# Nanobody variants against the ribonuclease P protein component

The target is the ribonuclease P protein component: MTKLTFPRELRLLTPLDFNLVFQESIRAGSPFLTLVTRKNSLNHPRLGFAIAKKQVKRAHERNRIKRLAKEYFRHHQHQFPNIDFILMAKQPVIQLNNQQLVETLDKLCQQIIKKQKN

The starting nanobody, numbered sequentially like the target, is: QVQLVESGGGMVQPGGSLRLSCAASGFTDSDDWDSWVRRAPGKGPEWVSYISYSGSIILYADSVKGRFTISRDNAKNTLYLQMNSLKPEDTALYYCARHDILNGGEVYWGQGTQVTVSS

Predicted structure:
Amino acid sequence: MTKLTFPRELRLLTPLDFNLVFQESIRAGSPFLTLVTRKNSLNHPRLGFAIAKKQVKRAHERNRIKRLAKEYFRHHQHQFPNIDFILMAKQPVIQLNNQQLVETLDKLCQQIIKKQKN
Amino acid sequence: QVQLVESGGGMVQPGGSLRLSCAASGFTDSDDWDSWVRRAPGKGPEWVSYISYSGSIILYADSVKGRFTISRDNAKNTLYLQMNSLKPEDTALYYCARHDILNGGEVYWGQGTQVTVSS
């Protein structure tokens, strides 16, 4: 790929940032994926991951989830308000194919966007 | 107050069929996921099937593929499980579950309905 798949400025990077999101969050969840979100003070959204080995044992599955989410976020970032997103996964996520995983993620994101309106 | 009520369980011979229903009430939202989970004697819980609100995503456990069909009627707020070609191994207490999208995926459970398959 000739460009960064997930630029550094769109990444949720520090433990402090993760802690702030978990403390005061708006959440959307499914049997497979959970989004934990909080408004930020930036001019763009950010995406971070909290995919536990206890939930998703195989590294290639954790990497698949991250890759699909980064691609989705990259294509839809202009539709998001200024929100920090943490993506978590539950063990049943391995039952979803790529299209189903992205569809599930999109539904969760749309619910978060709805909740962010006045 | 939210409620899930299963019905349609009973005794049936191997090869028979049953249709389980789960009536939901008190829920105020759309896009919830529904599922069937069963607990056989001496076993832990086993997921059977998941269905998205629109029905666009449907998953089955390998042990029931081709024999069981999950569906939902959103106008009646009712979840179904059609169980065909039943085997003794399908004997279990069957629960419906609703995963509330707005509450971080919080799971609400019914009381369960007993399915017994024996000759």

All structures and effects on binding described here are computed predictions, not laboratory measurements.

## L102D

What happens to predicted binding if we go with L102D? It improves, and this mutant becomes the running best.

In CDR3, leucine rests against the target's helical Q111 and K115. Aspartate keeps the backbone hydrogen bond to K115 and hydrogen-bonds to Q111, which loses its bond to binder D31. A polar side chain probably suits these polar neighbours better.

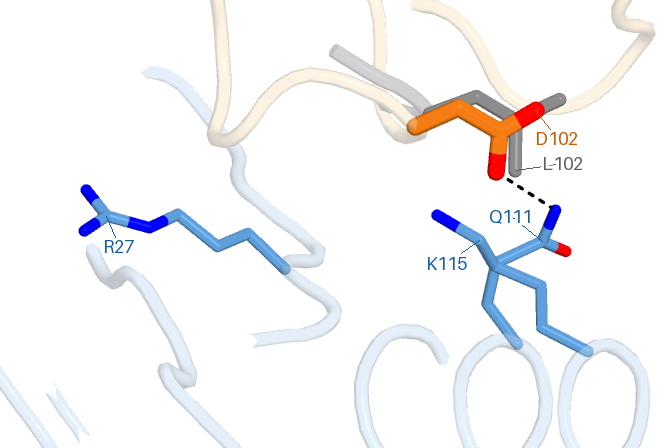
L102D, with the old side chain gray, the new one orange, and target R27, Q111 and K115 blue. Dashes in these pictures mark polar contacts in a single prediction; the text follows the consensus of the predictions, so the two can differ.

## D29N/G104F

In what direction, if any, would D29N/G104F move binding? Sharply downward, the model predicts.

D29 in CDR1 grazes target Q111, while G104 in CDR3 lies lightly against target strand residues R27 to G29 and T34. The mutant cannot be placed reliably. Phenylalanine may crowd the strands, but the two mutations are not separated here.

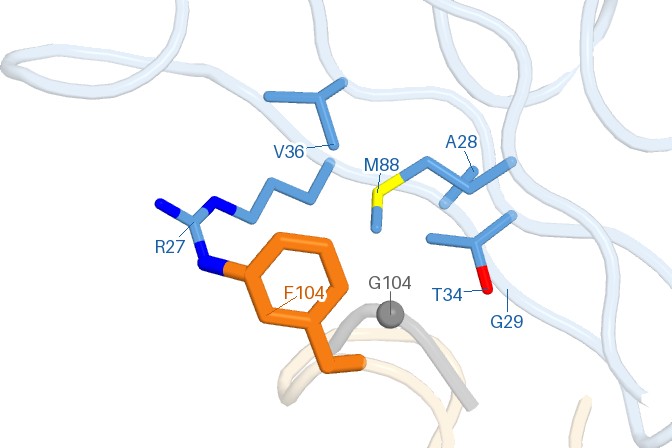
G104F beside target R27, A28, G29 and T34.

## G55S

How is the computed favourability of binding affected by G55S? It is essentially unaffected, so the running best stands.

Neither residue makes lasting contact with the target from this CDR2 position, which may explain the indifference.

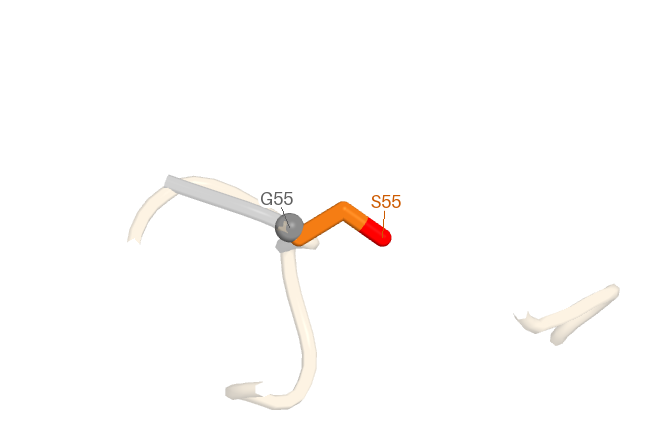
G55S, with no target residue near enough to draw.

## G104N

Following G104N, how does the binder compare with the running best? It is predicted to bind far worse.

Asparagine leans on target R27 and makes a backbone hydrogen bond to K90, but binder Y50 and L59 lose touch with target P92 and Q95, respectively. Making room for a side chain may shift the whole binder.

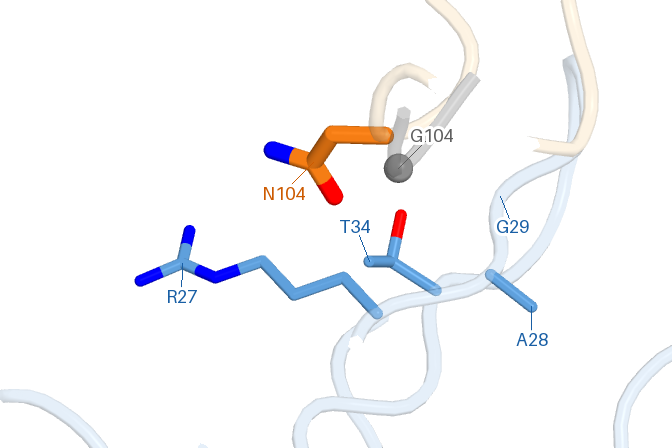
G104N with target R27, A28, G29 and T34.

## G104D

What happens if we go with G104D instead? Predicted binding gets much weaker.

Aspartate forms a salt bridge with target R27, while binder L59 again leaves target Q95. Even a matched charge apparently cannot replace glycine's small size or backbone freedom.

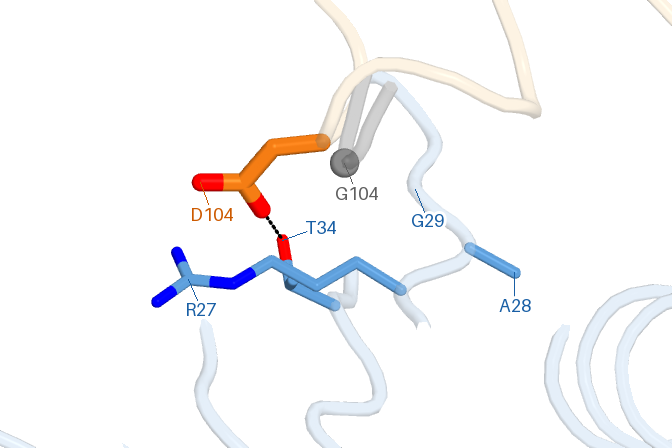
G104D near target R27, A28, G29 and T34.

## W33Y/H99D

Which way, if any, would W33Y/H99D move modelled binding? Steeply downward.

W33 in CDR1 covers target loop residues S30, P31 and F32 and reaches T104; H99 in CDR3 also meets P31. The mutant has no dependable pose. Losing tryptophan's broad ring is a plausible cause, though a new charge beside proline could also matter.

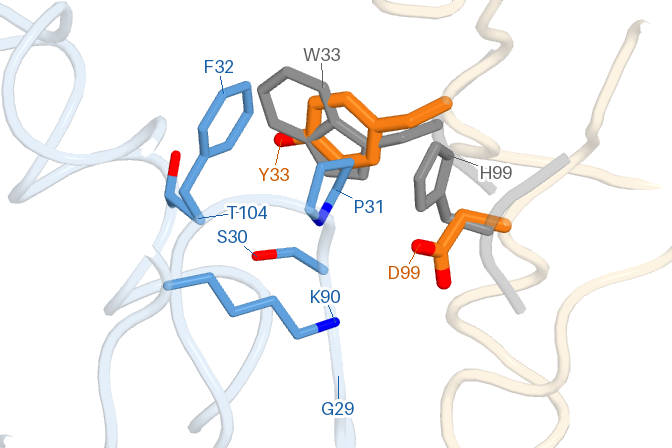
W33Y/H99D around target S30, P31, F32 and T104.

## D34M/Y53W

How does D34M/Y53W affect the predicted favourability of binding? It goes up, and both mutations are carried forward.

In CDR2, Y53 has no stable contact, whereas tryptophan lies against E103 and K107 on the target helix. Binder D31 and I101 also gain packing with K107, and D102 with target K115, although contacts with target P92 and Q95 lapse. Position 34 in CDR1 stays unengaged. The larger ring is the likelier contributor, but neither mutation is tested alone.

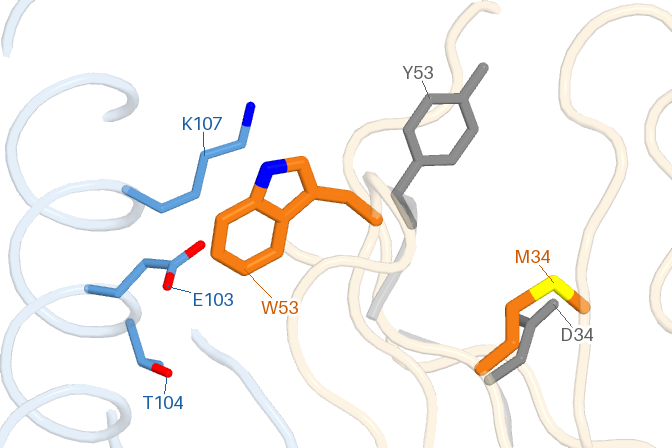
D34M/Y53W with target E103, T104 and K107.

## L59V/G104I

After L59V/G104I, how does the binder compare with the running best? Its modelled binding is far worse.

L59 in CDR2 touches target F32, and G104 by now makes backbone hydrogen bonds to target T34 and K90. No trustworthy pose emerges for the mutant. Branched isoleucine probably fits poorly in glycine's place, though valine may share the blame.

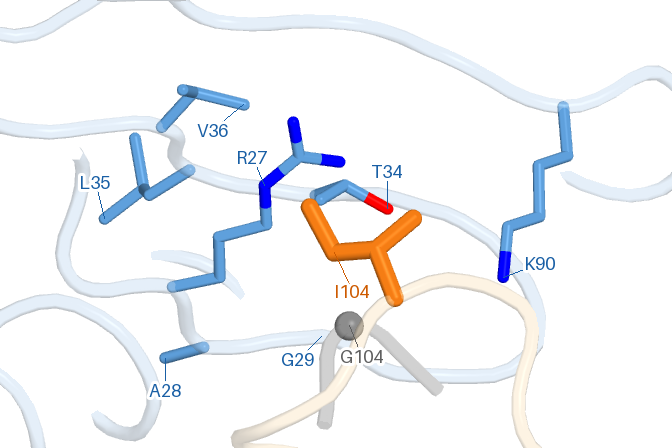
G104I laid onto the earlier design's pose, near target R27, G29, T34 and K90.

## D102Y

What becomes of predicted binding with D102Y? It gets much weaker.

Tyrosine preserves the hydrogen bonds to target Q111 and K115, but not the salt bridge that aspartate now makes with K115. Binder G104 also loses its bond to target T34. The negative charge seems to matter here.

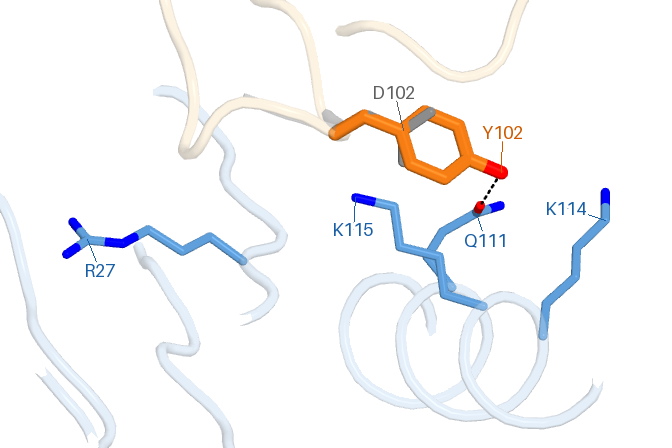
D102Y beside target R27, Q111, K114 and K115.

## I57L

In what direction, if any, would I57L move computed binding? Far downward.

This CDR2 isoleucine sits against target Q100 and E103. Leucine trades E103 for target L96, and binder S56 loses its hydrogen bond to E103. Moving a side-chain branch thus appears enough to loosen the hold on the helix.

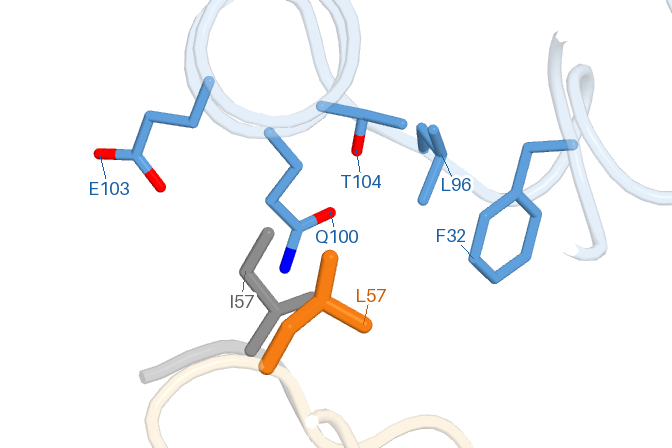
I57L among target L96, Q100 and E103.

## Y50F/S56F

How is the favourability of binding affected by Y50F/S56F? It is predicted to fall greatly.

Both positions lie in CDR2. F50 retains contact with target P31 and F32 and adds P92. F56 gives up serine's hydrogen bond to target E103, and binder I57 slips off E103 too. Those losses may outweigh the new packing, although Y50F is not isolated.

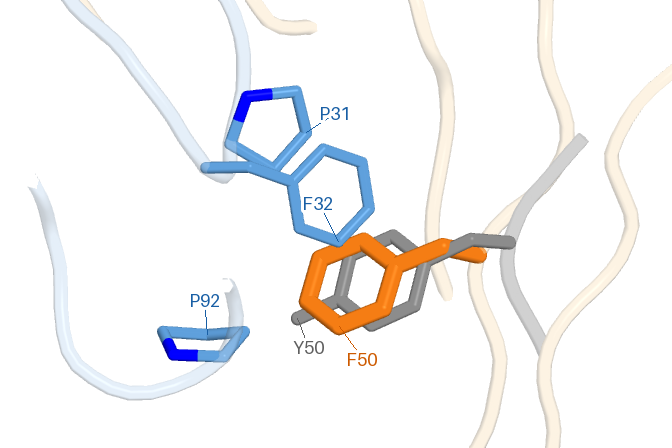
Y50F with target P31, F32 and P92.

## N103D

Following N103D, how does the binder compare with the running best? It is expected to bind worse.

Neither side chain at this CDR3 position steadily touches the target, so the contacts do not explain the result.

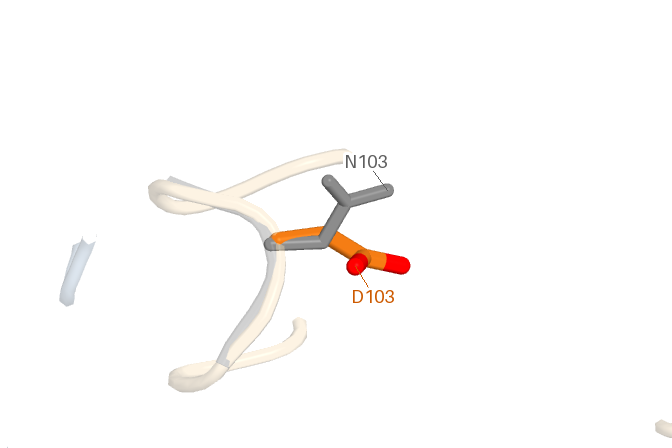
N103D, with no target residue within drawing range.

## H99S

What happens to predicted binding if we go with H99S? Nothing really; it is roughly unchanged, and H99 stays.

Serine still meets target P31, suggesting that the ring is dispensable. Binder G104 loses its bond to target K90 at no evident cost.

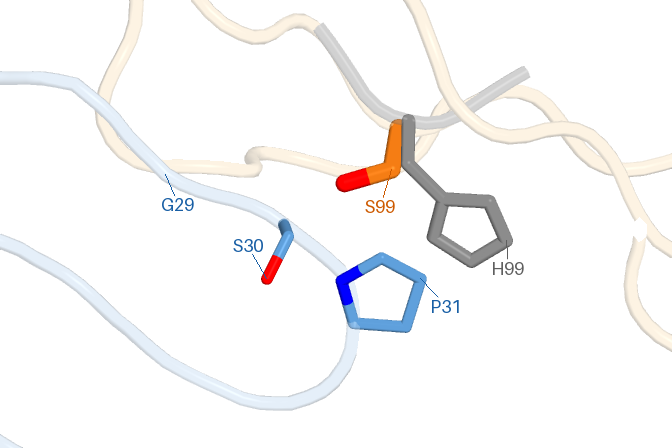
H99S beside target G29, S30 and P31.

## W53Y/H99W

Which way, if any, would W53Y/H99W move binding? Strongly downward, according to the prediction.

Restoring Y53 removes the packing against target E103 and K107. W99 still touches target P31, but binder D102 loses its salt bridge with target K115. Bulk at 99 may displace CDR3, though its share of the loss is uncertain.

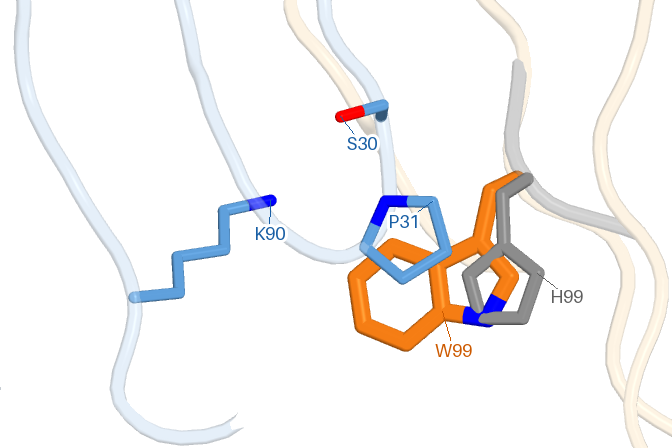
H99W near target S30, P31 and K90.

## D29F/E106R

How does D29F/E106R affect the computed favourability of binding? It rises, making this mutant the running best.

Neither position 29 in CDR1 nor 106 in CDR3 holds the target, before or after. Binder W53 gains contact with target T104, while binder D31 loses packing against target K107. These shifts do not clearly explain the gain, and neither mutation can be credited alone.

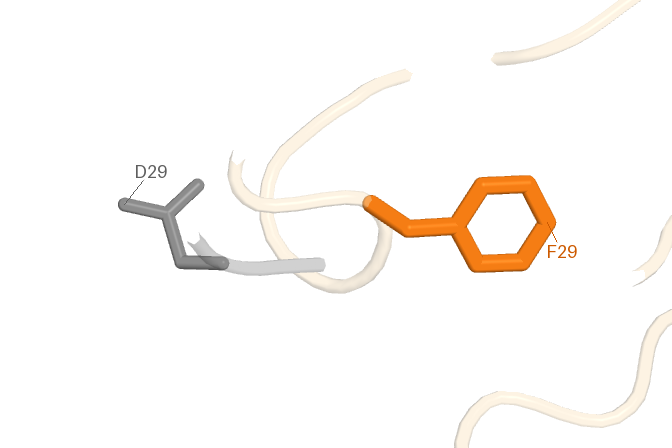
D29F, with the old binder laid onto the new pose and no target residue close enough to draw.

## W53Y/D102Y

With W53Y/D102Y, how does the binder compare with the running best? It binds worse in the model.

Y53 keeps contact with target K107 but loses E103 and T104. Y102 rests against target Q111 and K115 without the salt bridge or backbone hydrogen bond to K115. Both mutations plausibly contribute.

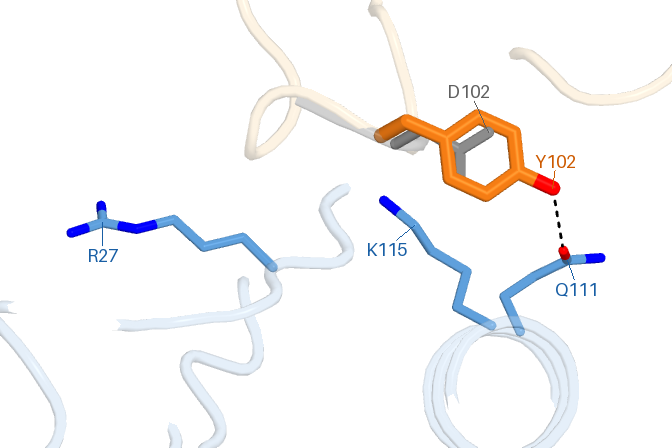
D102Y with target R27, Q111 and K115.

## I101Q

What happens if we go with I101Q? Predicted binding gets weaker.

This CDR3 residue keeps its backbone pairing with target G29 and its contact with Q111, but lets go of K107 and L108. A polar amide is probably a poor substitute for hydrocarbon against that leucine.

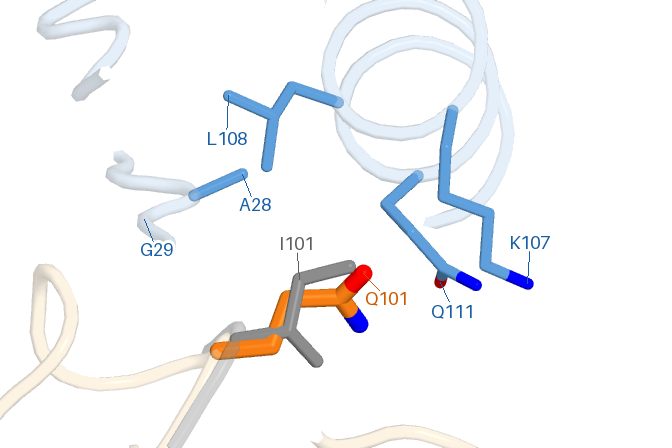
I101Q among target G29, K107, L108 and Q111.

## L59F/I101L

In what direction, if any, would L59F/I101L move modelled binding? Downward.

F59 extends beyond target F32 to Q95 and L96, while L101 loses target L108. As with I101Q, reaching L108 seems important, though a cost from L59F cannot be excluded.

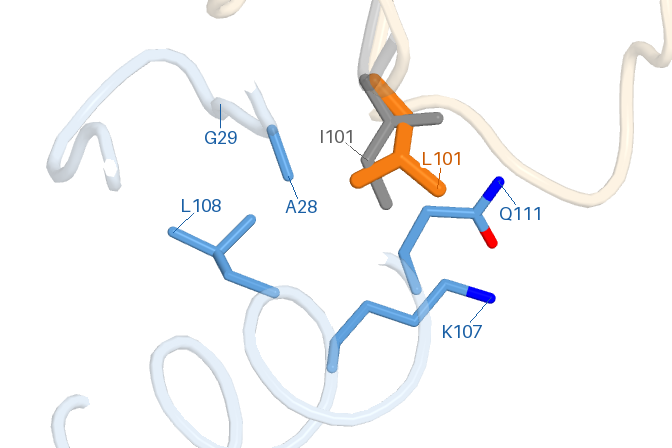
I101L beside target G29, K107, L108 and Q111.

## D31S/G105E

How is the predicted favourability of binding affected by D31S/G105E? It goes down.

In CDR1, serine reduces a salt bridge with target K107 to a glancing touch. In CDR3, G105 skims target G29, S30 and K90, whereas glutamate only brushes R27, and binder G104 loses its bond to target T34. Either mutation could be responsible.

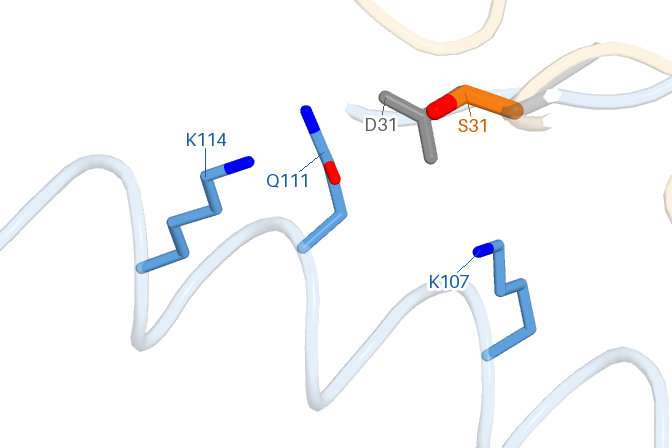
D31S near target K107, Q111 and K114.

## D29F/D34M/Y53W/L102D/E106R

The best design overall carries these mutations and is predicted to bind far better than the start: QVQLVESGGGMVQPGGSLRLSCAASGFTFSDDWMSWVRRAPGKGPEWVSYISWSGSIILYADSVKGRFTISRDNAKNTLYLQMNSLKPEDTALYYCARHDIDNGGRVYWGQGTQVTVSS

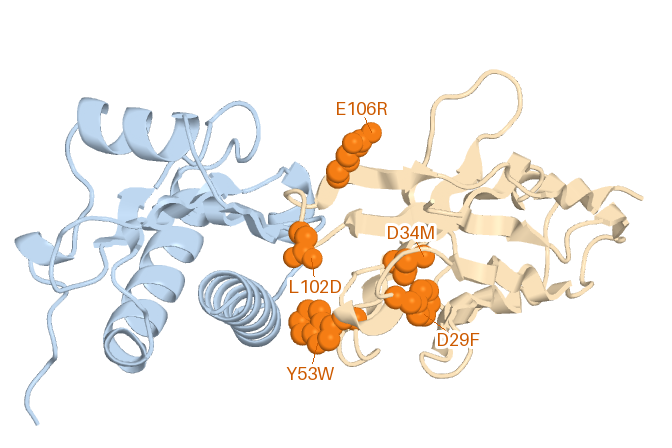
The whole final complex, with the target pale blue, the binder pale orange, and side chains that differ from the start as orange spheres.

Along the target helix, the predictions favour acidic binder residues D31 and D102 opposite K107 and K115, and a broad ring at 53 over E103, T104 and K107. They also favour binder S56 hydrogen-bonding to target E103, with isoleucine at 57 beside it. Isoleucine at 101 reaches target L108 while its backbone pairs with G29.

At the target's P31 and F32 loop, the favoured design uses aromatic W33 and Y50, nonpolar L59, and histidine at 99, where serine does about as well. Against the target strands, the predictions favour glycine at binder position 104.

They argue against adding a side chain at 104, removing the charge at 102, placing aspartate at 103, or replacing either isoleucine, even when the substitute makes new contacts.